A patch of protein surface rich in carboxylates is an awkward thing to bind: acidic side chains are comfortable in water, and a partner that covers them has to replace the hydrogen bonds they give up. That is the problem posed by this site on a bacteriocin immunity protein from Companilactobacillus, and the binder set against it is an antibody Fv. Every structure and binding effect described here is computed, and nothing has been measured.

The target sequence is: MKYNKETADKILKLTNECLDDPEISSDEKLNSLLGELNQKVKYQKRFKNSTGLRKQVGKYVRKHGFQMPQKLSDLLEALSEANANSGSKRNWLSGFQN

The starting design is: VH: QVQLQESGPGLVQPSQSLSITCTVSGFSHTDRRVHWVRQSPGKGLEWLGVIKSSGSTSYNAAFISRLSISKDNSKSQVFFKMNSLQTNDTAIYFCVRMLYGAGYQHYWGQGTLVTVSA VL: DVLMTQTPLSLPVSLGDQASISCRSSQTVLSKYGNNFLEWYLQKPGQSPKLLIYKGSNRASGVPDRFSGSGSGTDFTLKISRVEAADLGVYYCFQDLQIPLTFGGGTKLEIK

Backbone model:
């Protein structure tokens, strides 16, 4: 489940923009998870804790007036696309080829 | 450890331009926003502008016509340029790196005094 | 622009006293996401400002618990429960919500 360079670069850009945003990064648990995401994608080209990040984003949204910051939404979409592409291709081929 | 160091001219004549370089050391990979702030007896602490990690800038409207902030990440430097200085621009100029996690770790340079006189 | 008004301008104290400093903003510093972008700084002579309190009430790393911040929106207070010599200097409040970011005029904490 390694991301290609283009995908990794997109995720890193969005992650750094979130880390530079006081509204997002001043939440300590989000800041910690975003830091982990940055390191994992930069050095390993993959991030396995998307579920943990989504849970913490959900907590953030409920704590902060039920509004999703656009940068955080964009990051979650990029991660979803990255993880879905690596899994969906194999399952599709397996189902047709037997 | 993170340090910010301003270097600038010290003395400037009226109507001339001011250039200050902020060098950031001690952090290998944190590209975070850098703010510019000055302090003068007449106006206290004034925020001048910011360059964000993305490279986008925002300026105090009072200075926007004569202020430009840029950076060179490969040298870990942020550049401040202000045109058309007057004597009331005499101040200590600071660069400030603001980090908003783990208890807010804002790093201020020591400041550089800029005196504007004929 | 958000005007930040500090009172008092000068606060003479004896060591061991409690000190209280007020900061009022002309517009709210509470973000739409519920964050109070209000900070308190201490500047000692010849030094850069140092962060004491962020988001209205949270102490920065290494700041003693005799410093406390309270308030929300437009009205904020910094309290020092027992003033020590190291606490003397000028205190500034700062809002980090609306461009231009703005500082208060300062409160000088000094010995009577």
């Amino acid at each position: 489940m390694k991301y290609n360079k283009e995908t990794a670069d997109k995720i890193l850009k969005l992650t750094n923009e979130c880390l530079d945003d006081p509204e997002i990064s001043s939440d300590e648990k989000l800041n910690s998870l975003l830091g982990e995401l940055n390191q994992k994608v930069k050095y390993q080209k993959r991030f396995k804790n998307s579920t943990g990040l989504r849970k913490q984003v959900g907590k953030y949204v409920r704590k902060h007036g039920f509004q999703m910051p656009q940068k955080l939404s964009d990051l979650l979409e990029a991660l979803s696309e990255a993880n879905a592409n690596s899994g969906s291709k194999r399952n599709w081929l397996s189902g047709f080829q037997n | 450890q993170v340090q910010l160091q301003e270097s600038g001219p010290g003395l400037v004549q009226p109507s001339q331009s001011l250039s200050i370089t902020c060098t950031v050391s001690g952090f290998s990979h944190t590209d975070r926003r850098v703010h510019w702030v000055r302090q003068s007896p007449g106006k206290g602490l004034e925020w001048l502008g910011v360059i964000k990690s993305s490279g986008s800038t925002s300026y105090n409207a009072a200075f926007i016509s004569r202020l430009s902030i840029s950076k060179d990440n490969s040298k870990s430097q942020v550049f401040f340029k202000m045109n058309s200085l007057q004597t009331n621009d005499t101040a200590i100029y600071f660069c400030v790196r603001m980090l908003y996690g783990a208890g807010y770790q804002h790093y201020w340079g020591q400041g550089t005094l800029v005196t504007v006189s004929a | 622009d958000v005007l930040m008004t500090q009172t008092p301008l000068s606060l003479p104290v004896s060591l061991g006293d409690q000190a209280s400093i007020s900061c009022r903003s002309s517009q709210t510093v509470l973000s739409k996401y519920g964050n109070n972008f209000l900070e308190w700084y201490l500047q000692k002579p010849g030094q850069s400002p140092k962060l004491l309190i962020y988001k209205g009430s949270n102490r920065a790393s290494g700041v003693p618990d005799r410093f406390s911040g309270s308030g929300s929106g437009t009205d904020f207070t910094l309290k020092i429960s027992r003033v020590e010599a190291a606490d003397l200097g000028v205190y500034y409040c700062f809002q980090d919500l609306q461009i231009p970011l703005t500082f208060g005029g300062g409160t000088k904490l000094e010995i009577k």

Residues are numbered sequentially along each chain, without an antibody numbering scheme. In the starting model, heavy R32, R33 and S53 gather around target D20, while light S31, Y33, N35 and F37 surround target E23. Heavy Y100, in CDR-H3, lies across target P22, S25 and S26. Each trial is made on the best design so far and compared with it.

Trial 1 is light G34V, at a CDR-L1 glycine that makes no lasting contact with the target. The variant is predicted to bind more tightly. The valine rests against target H64, so the gain probably comes from adding a small nonpolar surface where there was no side chain. This mutation is carried forward.

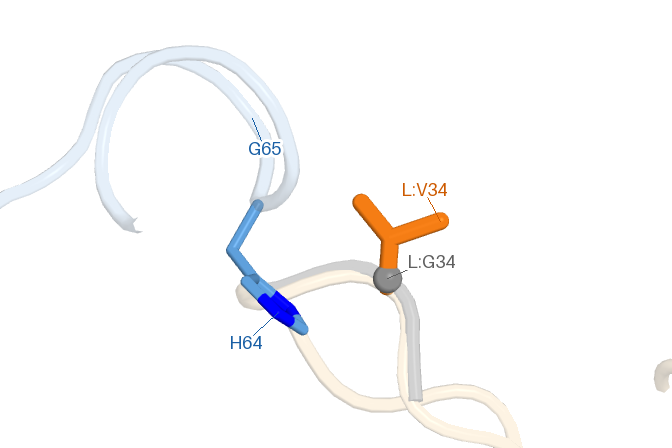
Light G34V beside target H64 and G65, with the old residue in gray, the new side chain in orange and target residues in blue. Only one of the repeated predictions is pictured each time, with dashes for its possible hydrogen bonds; the text counts only contacts that most of the models share.

Trial 2 combines light F37H/L97R. The phenylalanine lies against target P22 and E23, and the CDR-L3 leucine only grazes E23. Predicted affinity is essentially unchanged, and neither mutation is kept. The histidine hydrogen-bonds to E23 but leaves P22, while the arginine finds no stable partner. A polar contact may be compensating for a nonpolar one, though the two mutations cannot be separated here.

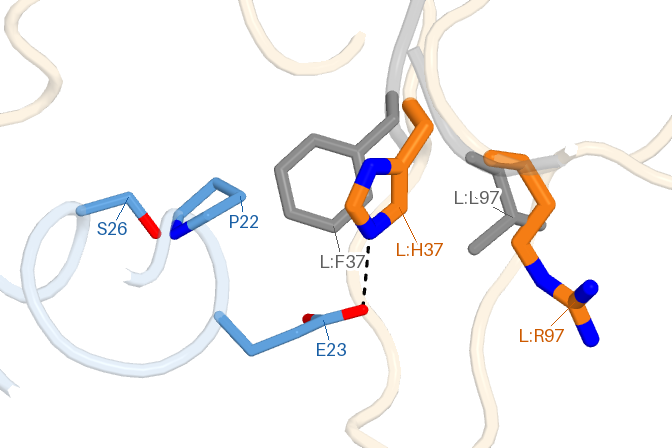
Light F37H/L97R with target P22, E23 and S26.

In trial 3, light Y33F takes the hydroxyl off a ring that touches target E23, Q67 and P69, at a residue whose backbone bonds to target H64. The change is predicted to be tolerated, with no clear gain. Phenylalanine keeps all these contacts and adds target M68, which suggests that the hydroxyl contributes little. The best design so far retains its tyrosine.

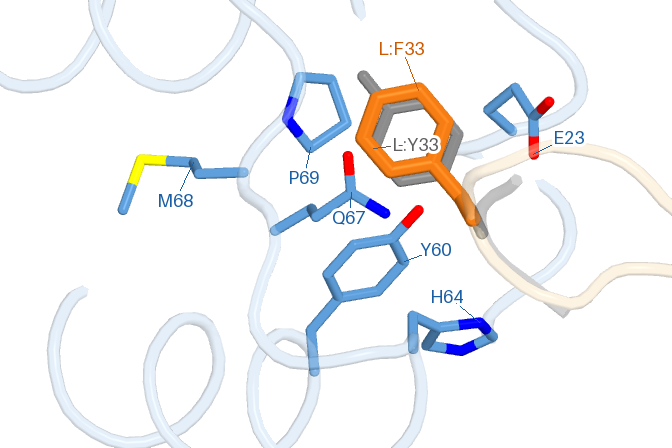
Light Y33F among target E23, H64, Q67, M68 and P69.

Trial 4 moves to CDR-H2 with heavy S53K. The serine hydrogen-bonds to target D20 through both its backbone and its side chain. Predicted affinity decreases sharply, and the mutation is dropped. The variant cannot be placed reliably on the target, so there are no new contacts to read. Lysine looks attractive beside an aspartate, but it may fit poorly or add too much positive charge near heavy R32 and R33.

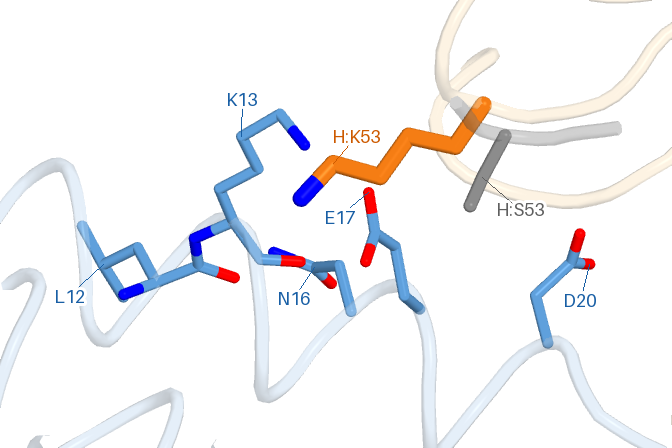
Heavy S53K, laid onto the earlier design's pose, near target K13, N16, E17 and D20.

Next door, trial 5 makes heavy S54E, where the serine just brushes target E17. Predicted binding stays about level, so serine remains. The glutamate lies against E17 with no apparent penalty for pairing like charges, perhaps because water can still reach both at the rim of the interface.

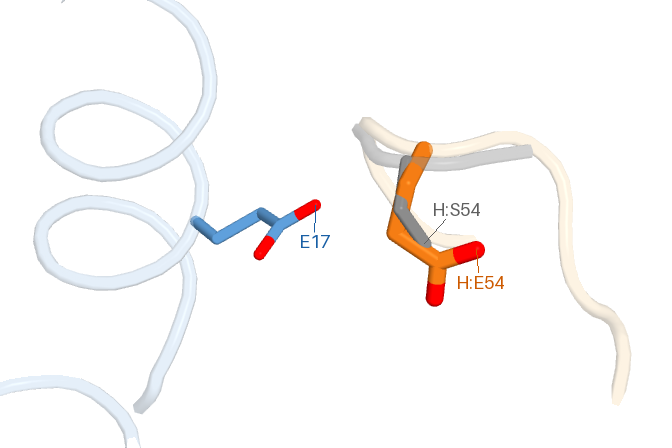
Heavy S54E next to target E17.

Trial 6 is heavy D31S, at a CDR-H1 aspartate with no persistent target contact. This variant is predicted to bind more weakly and is set aside. The serine makes no steady contact either, so the interface does not explain the loss. The aspartate might help to organize its loop or balance the two arginines that follow it.

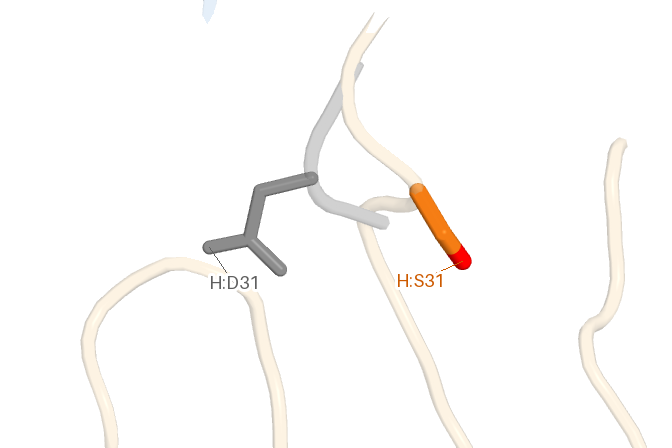
Heavy D31S, with the old binder laid onto the new pose and no target residue close enough to draw.

Light K55P, in trial 7, replaces a CDR-L2 lysine that touches target S26 and hydrogen-bonds to it. The mutation is predicted to be severely damaging, and lysine stays. No dependable bound arrangement emerges. Proline cannot donate the hydrogen bond and also restricts the backbone, and either effect could be responsible.

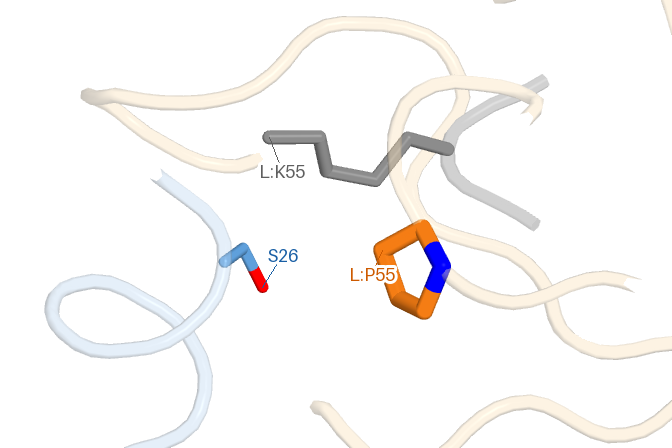
Light K55P and target S26.

Trial 8 tests light F37Y, adding a hydroxyl to the ring that sits on target P22 and E23. It is expected to hurt and is not kept. The tyrosine does make new hydrogen bonds, to E23 and to the backbone of both residues. Elsewhere, however, light K32 loses its backbone bond to target Q67, and light K55 no longer packs against target S26. Making room for the hydroxyl may shift the light chain at a cost greater than the new bonds repay.

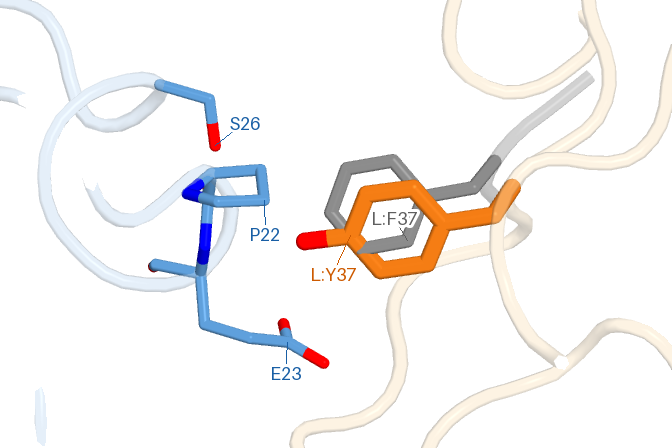
Light F37Y with target P22, E23 and S26.

Trial 9 is heavy R33L. This arginine forms a salt bridge and backbone-mediated hydrogen bonds with target D20, and it also touches target P22. The leucine variant is predicted to bind far more weakly and is discarded. Its position on the target is uncertain, but the likely trouble is that leucine offers the aspartate neither a charge nor a side-chain donor.

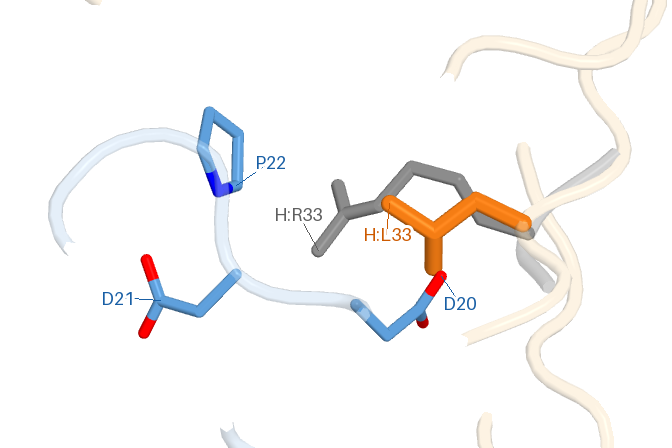
Heavy R33L, laid onto the earlier design's pose, beside target D20, D21 and P22.

In trial 10, light N35K puts a positive charge in place of an amide that hydrogen-bonds to target E23. Predicted affinity decreases steeply, so asparagine is retained. The lysine forms no salt bridge or other steady contact. Light Y33 trades target Q67 and P69 for H64, and light K32 loses its backbone bond to Q67. The short amide seems to position CDR-L1 in a way that the long lysine cannot.

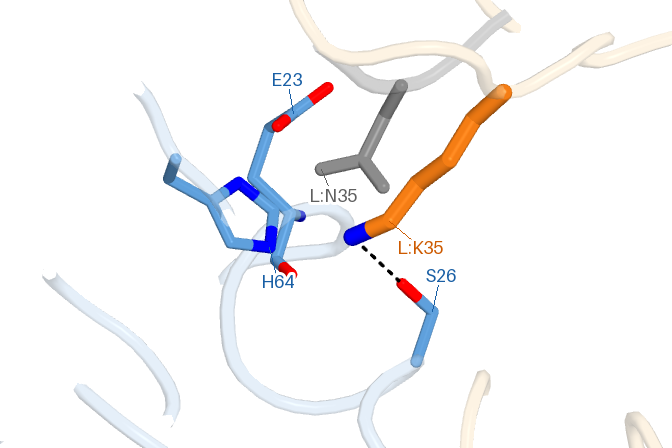
Light N35K near target E23, S26 and H64.

Trial 11, light S31N, changes another hydrogen-bond partner of target E23. It is expected to hurt badly, and serine stays. The asparagine still bonds to E23, yet heavy S53 loses a hydrogen bond to target D20 and heavy Y100 comes away from target S25 and S26. Keeping the local bond with a larger side chain may tilt the whole Fv.

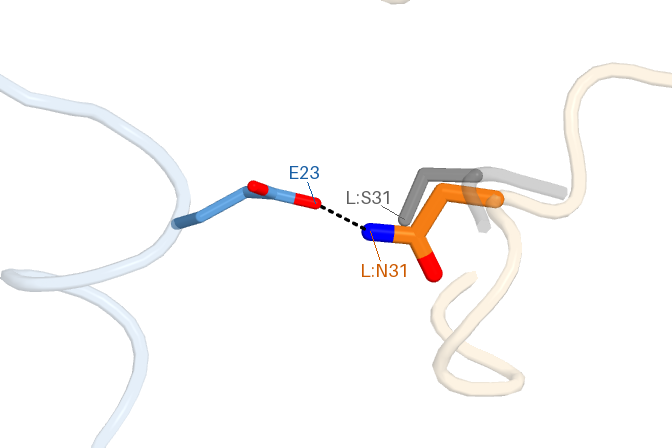
Light S31N and target E23, with the old binder laid onto the new pose.

Trial 12 alters CDR-H3 with heavy G103E/Y104T. The glycine backbone bonds to target E28, and the tyrosine leans on target S26. Together the mutations are predicted to be highly damaging, and both are dropped. With no trustworthy model of the complex, the cause is open: the glutamate could repel E28, the loop could need glycine's flexibility, or the ring could be missed.

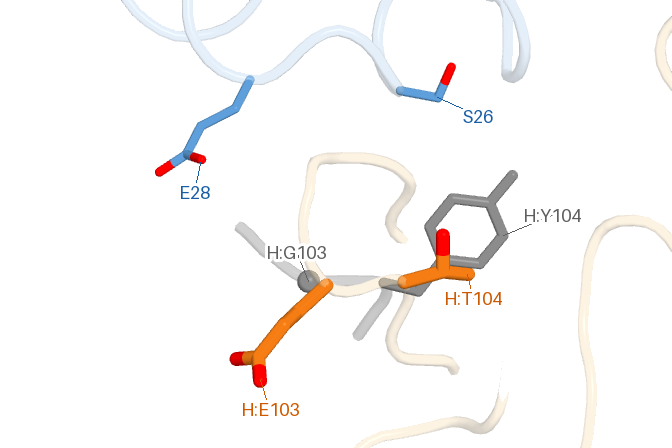
Heavy G103E/Y104T with target S26 and E28.

Trial 13 pairs heavy A102F/light Y33F. The alanine bonds to target E28 through its backbone, and the tyrosine lies against target E23, Q67 and P69. Predicted affinity increases, and both mutations enter the best design so far. Heavy F102 keeps the backbone bond, while light F33 again adds target M68. Since light Y33F alone made little difference, the gain probably depends on heavy A102F, by itself or in combination. The new heavy-chain ring shows no steady contact that would explain it.

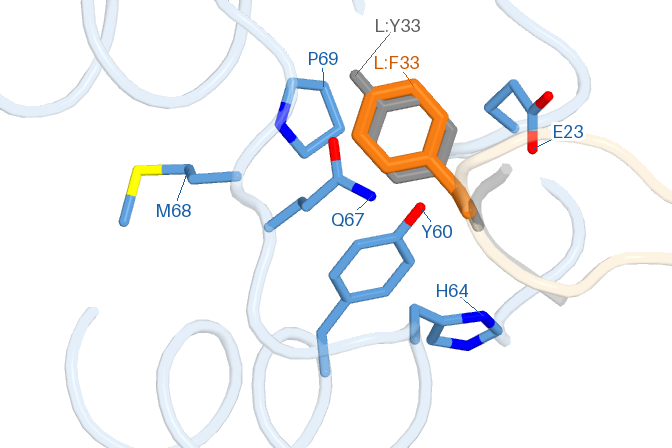
Light Y33F, one mutation of the pair, among target E23, H64, Q67, M68 and P69.

Trial 14 makes heavy Y100T/light V34M. The tyrosine spans target P22, S25 and S26, and the valine touches target H64. This design is predicted to bind much more weakly and goes no further. Threonine keeps P22 and hydrogen-bonds to S25 but loses S26, and methionine only skims target H64 and G65. Heavy R32 also loses contacts with target N16 and D20. Packing looks poorer at both mutated sites, so either may contribute.

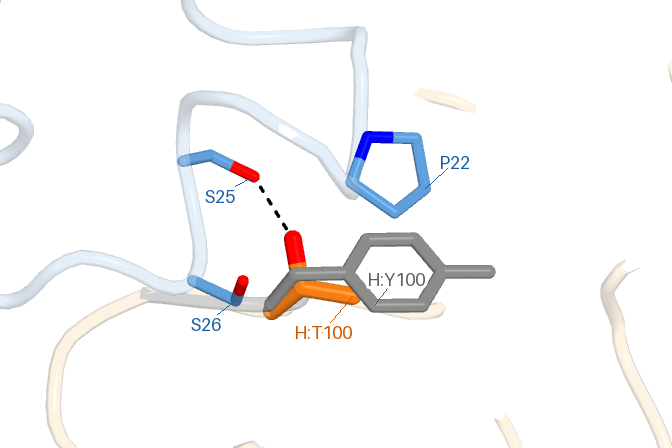
Heavy Y100T against target P22, S25 and S26.

In trial 15, heavy R33G/light F33Y changes the arginine paired with target D20 and the ring lying on target E23, Q67, M68 and P69. A large decrease in affinity is predicted, and the pair is rejected. Glycine holds D20 by a backbone bond alone, and tyrosine exchanges M68 for target H64. Some contacts appear elsewhere, while heavy G103 loses its bond to target E28. Given trials 3 and 9, the missing arginine is the likelier cause, although it is not isolated here.

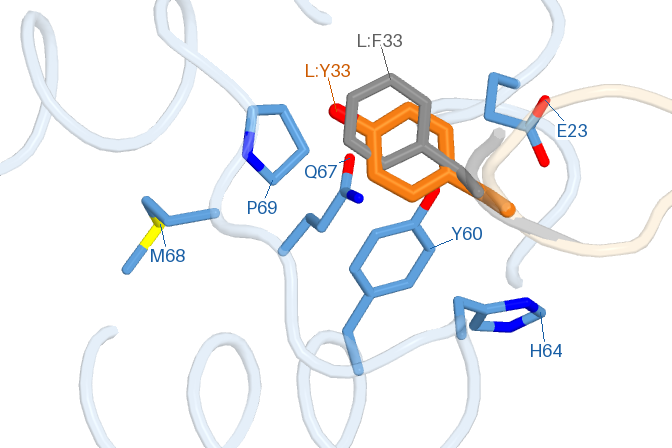
Light F33Y with target E23, H64, Q67, M68 and P69.

Trial 16, light F33Y/F37Y, adds a hydroxyl to each of two rings that flank target E23. The combination is predicted to be very damaging, so both phenylalanines remain. Light Y37 again hydrogen-bonds to target P22 and E23, light Y33 gives up target M68 for H64, and light K32 loses its backbone bond to target Q67. The pattern echoes trial 8, and the larger loss may mean that two hydroxyls are harder to accommodate than one.

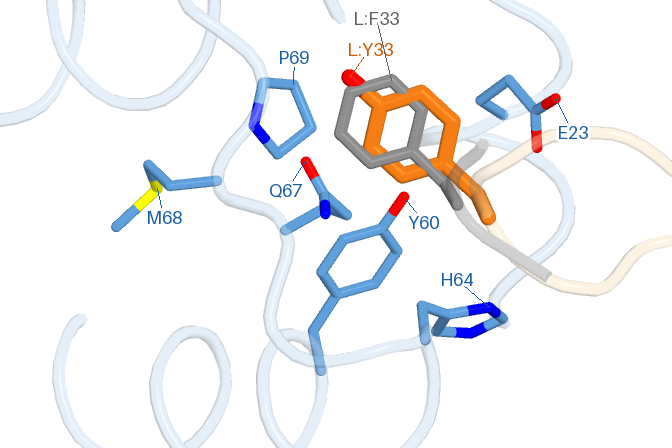
Light F33Y, from the double mutation, near target E23, H64, Q67, M68 and P69.

Trial 17 is heavy S53Y, at the serine whose hydroxyl and backbone both bond to target D20. The mutation is predicted to be advantageous and is kept. Tyrosine gives up the side-chain bond, preserves the backbone one, and lies along target N16, E17 and D20. The broader packing on this helix probably outweighs the lost bond. It also suggests that lysine's difficulty here comes from charge or flexibility more than from bulk.

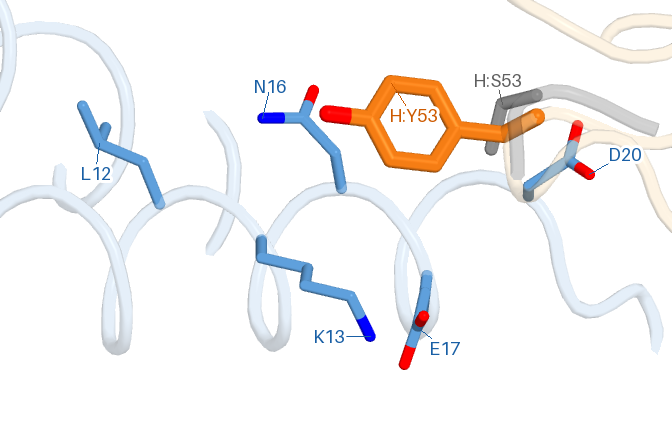
Heavy S53Y alongside target L12, K13, N16, E17 and D20.

The best design overall carries heavy S53Y/A102F and light Y33F/G34V. It is predicted to bind far more tightly than the starting design, and its interface is modelled with confidence.

Its sequence is: VH: QVQLQESGPGLVQPSQSLSITCTVSGFSHTDRRVHWVRQSPGKGLEWLGVIKYSGSTSYNAAFISRLSISKDNSKSQVFFKMNSLQTNDTAIYFCVRMLYGFGYQHYWGQGTLVTVSA VL: DVLMTQTPLSLPVSLGDQASISCRSSQTVLSKFVNNFLEWYLQKPGQSPKLLIYKGSNRASGVPDRFSGSGSGTDFTLKISRVEAADLGVYYCFQDLQIPLTFGGGTKLEIK

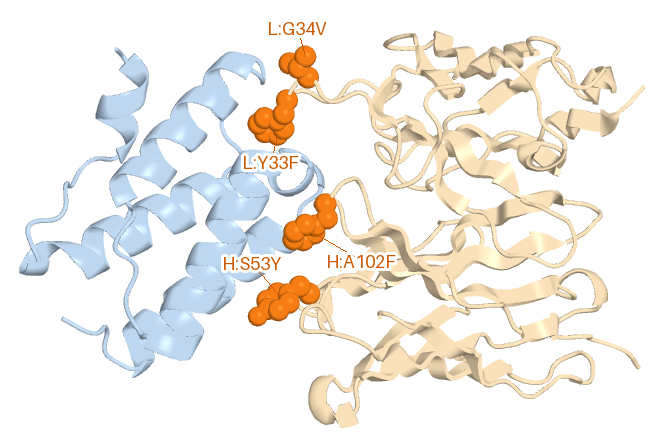
The final complex, with the target in pale blue, the binder in pale orange and the side chains that differ from the start as orange spheres.

The predictions favor a binder that meets the target's acids with well-placed polar groups and packs around them. Target D20 calls for arginine at heavy 33, supported by heavy R32 and the backbone of heavy 53. Target E23 is best served by short neutral donors, serine at light 31 and asparagine at light 35. Target E28 is met by the backbone of heavy 102 and 103, and target S26 by light K55 and heavy Y100 and Y104. Around these contacts, the models favor tyrosine at heavy 53 against the target helix and a compact valine at light 34 against target H64. Phenylalanine suits light 37 and probably heavy 102, while light 33 accepts either phenylalanine or tyrosine when changed alone.

The predictions argue against adding lysine at heavy 53 or light 35 simply because the site is acidic. They also disfavor asparagine at light 31, tyrosine at light 37, proline at light 55 and serine in place of heavy D31, and both designs that swap a CDR-H3 tyrosine for threonine fare poorly, though each carries a second mutation. On this surface, added packing that leaves the surrounding contacts in place is expected to help more than extra charges or hydrogen bonds.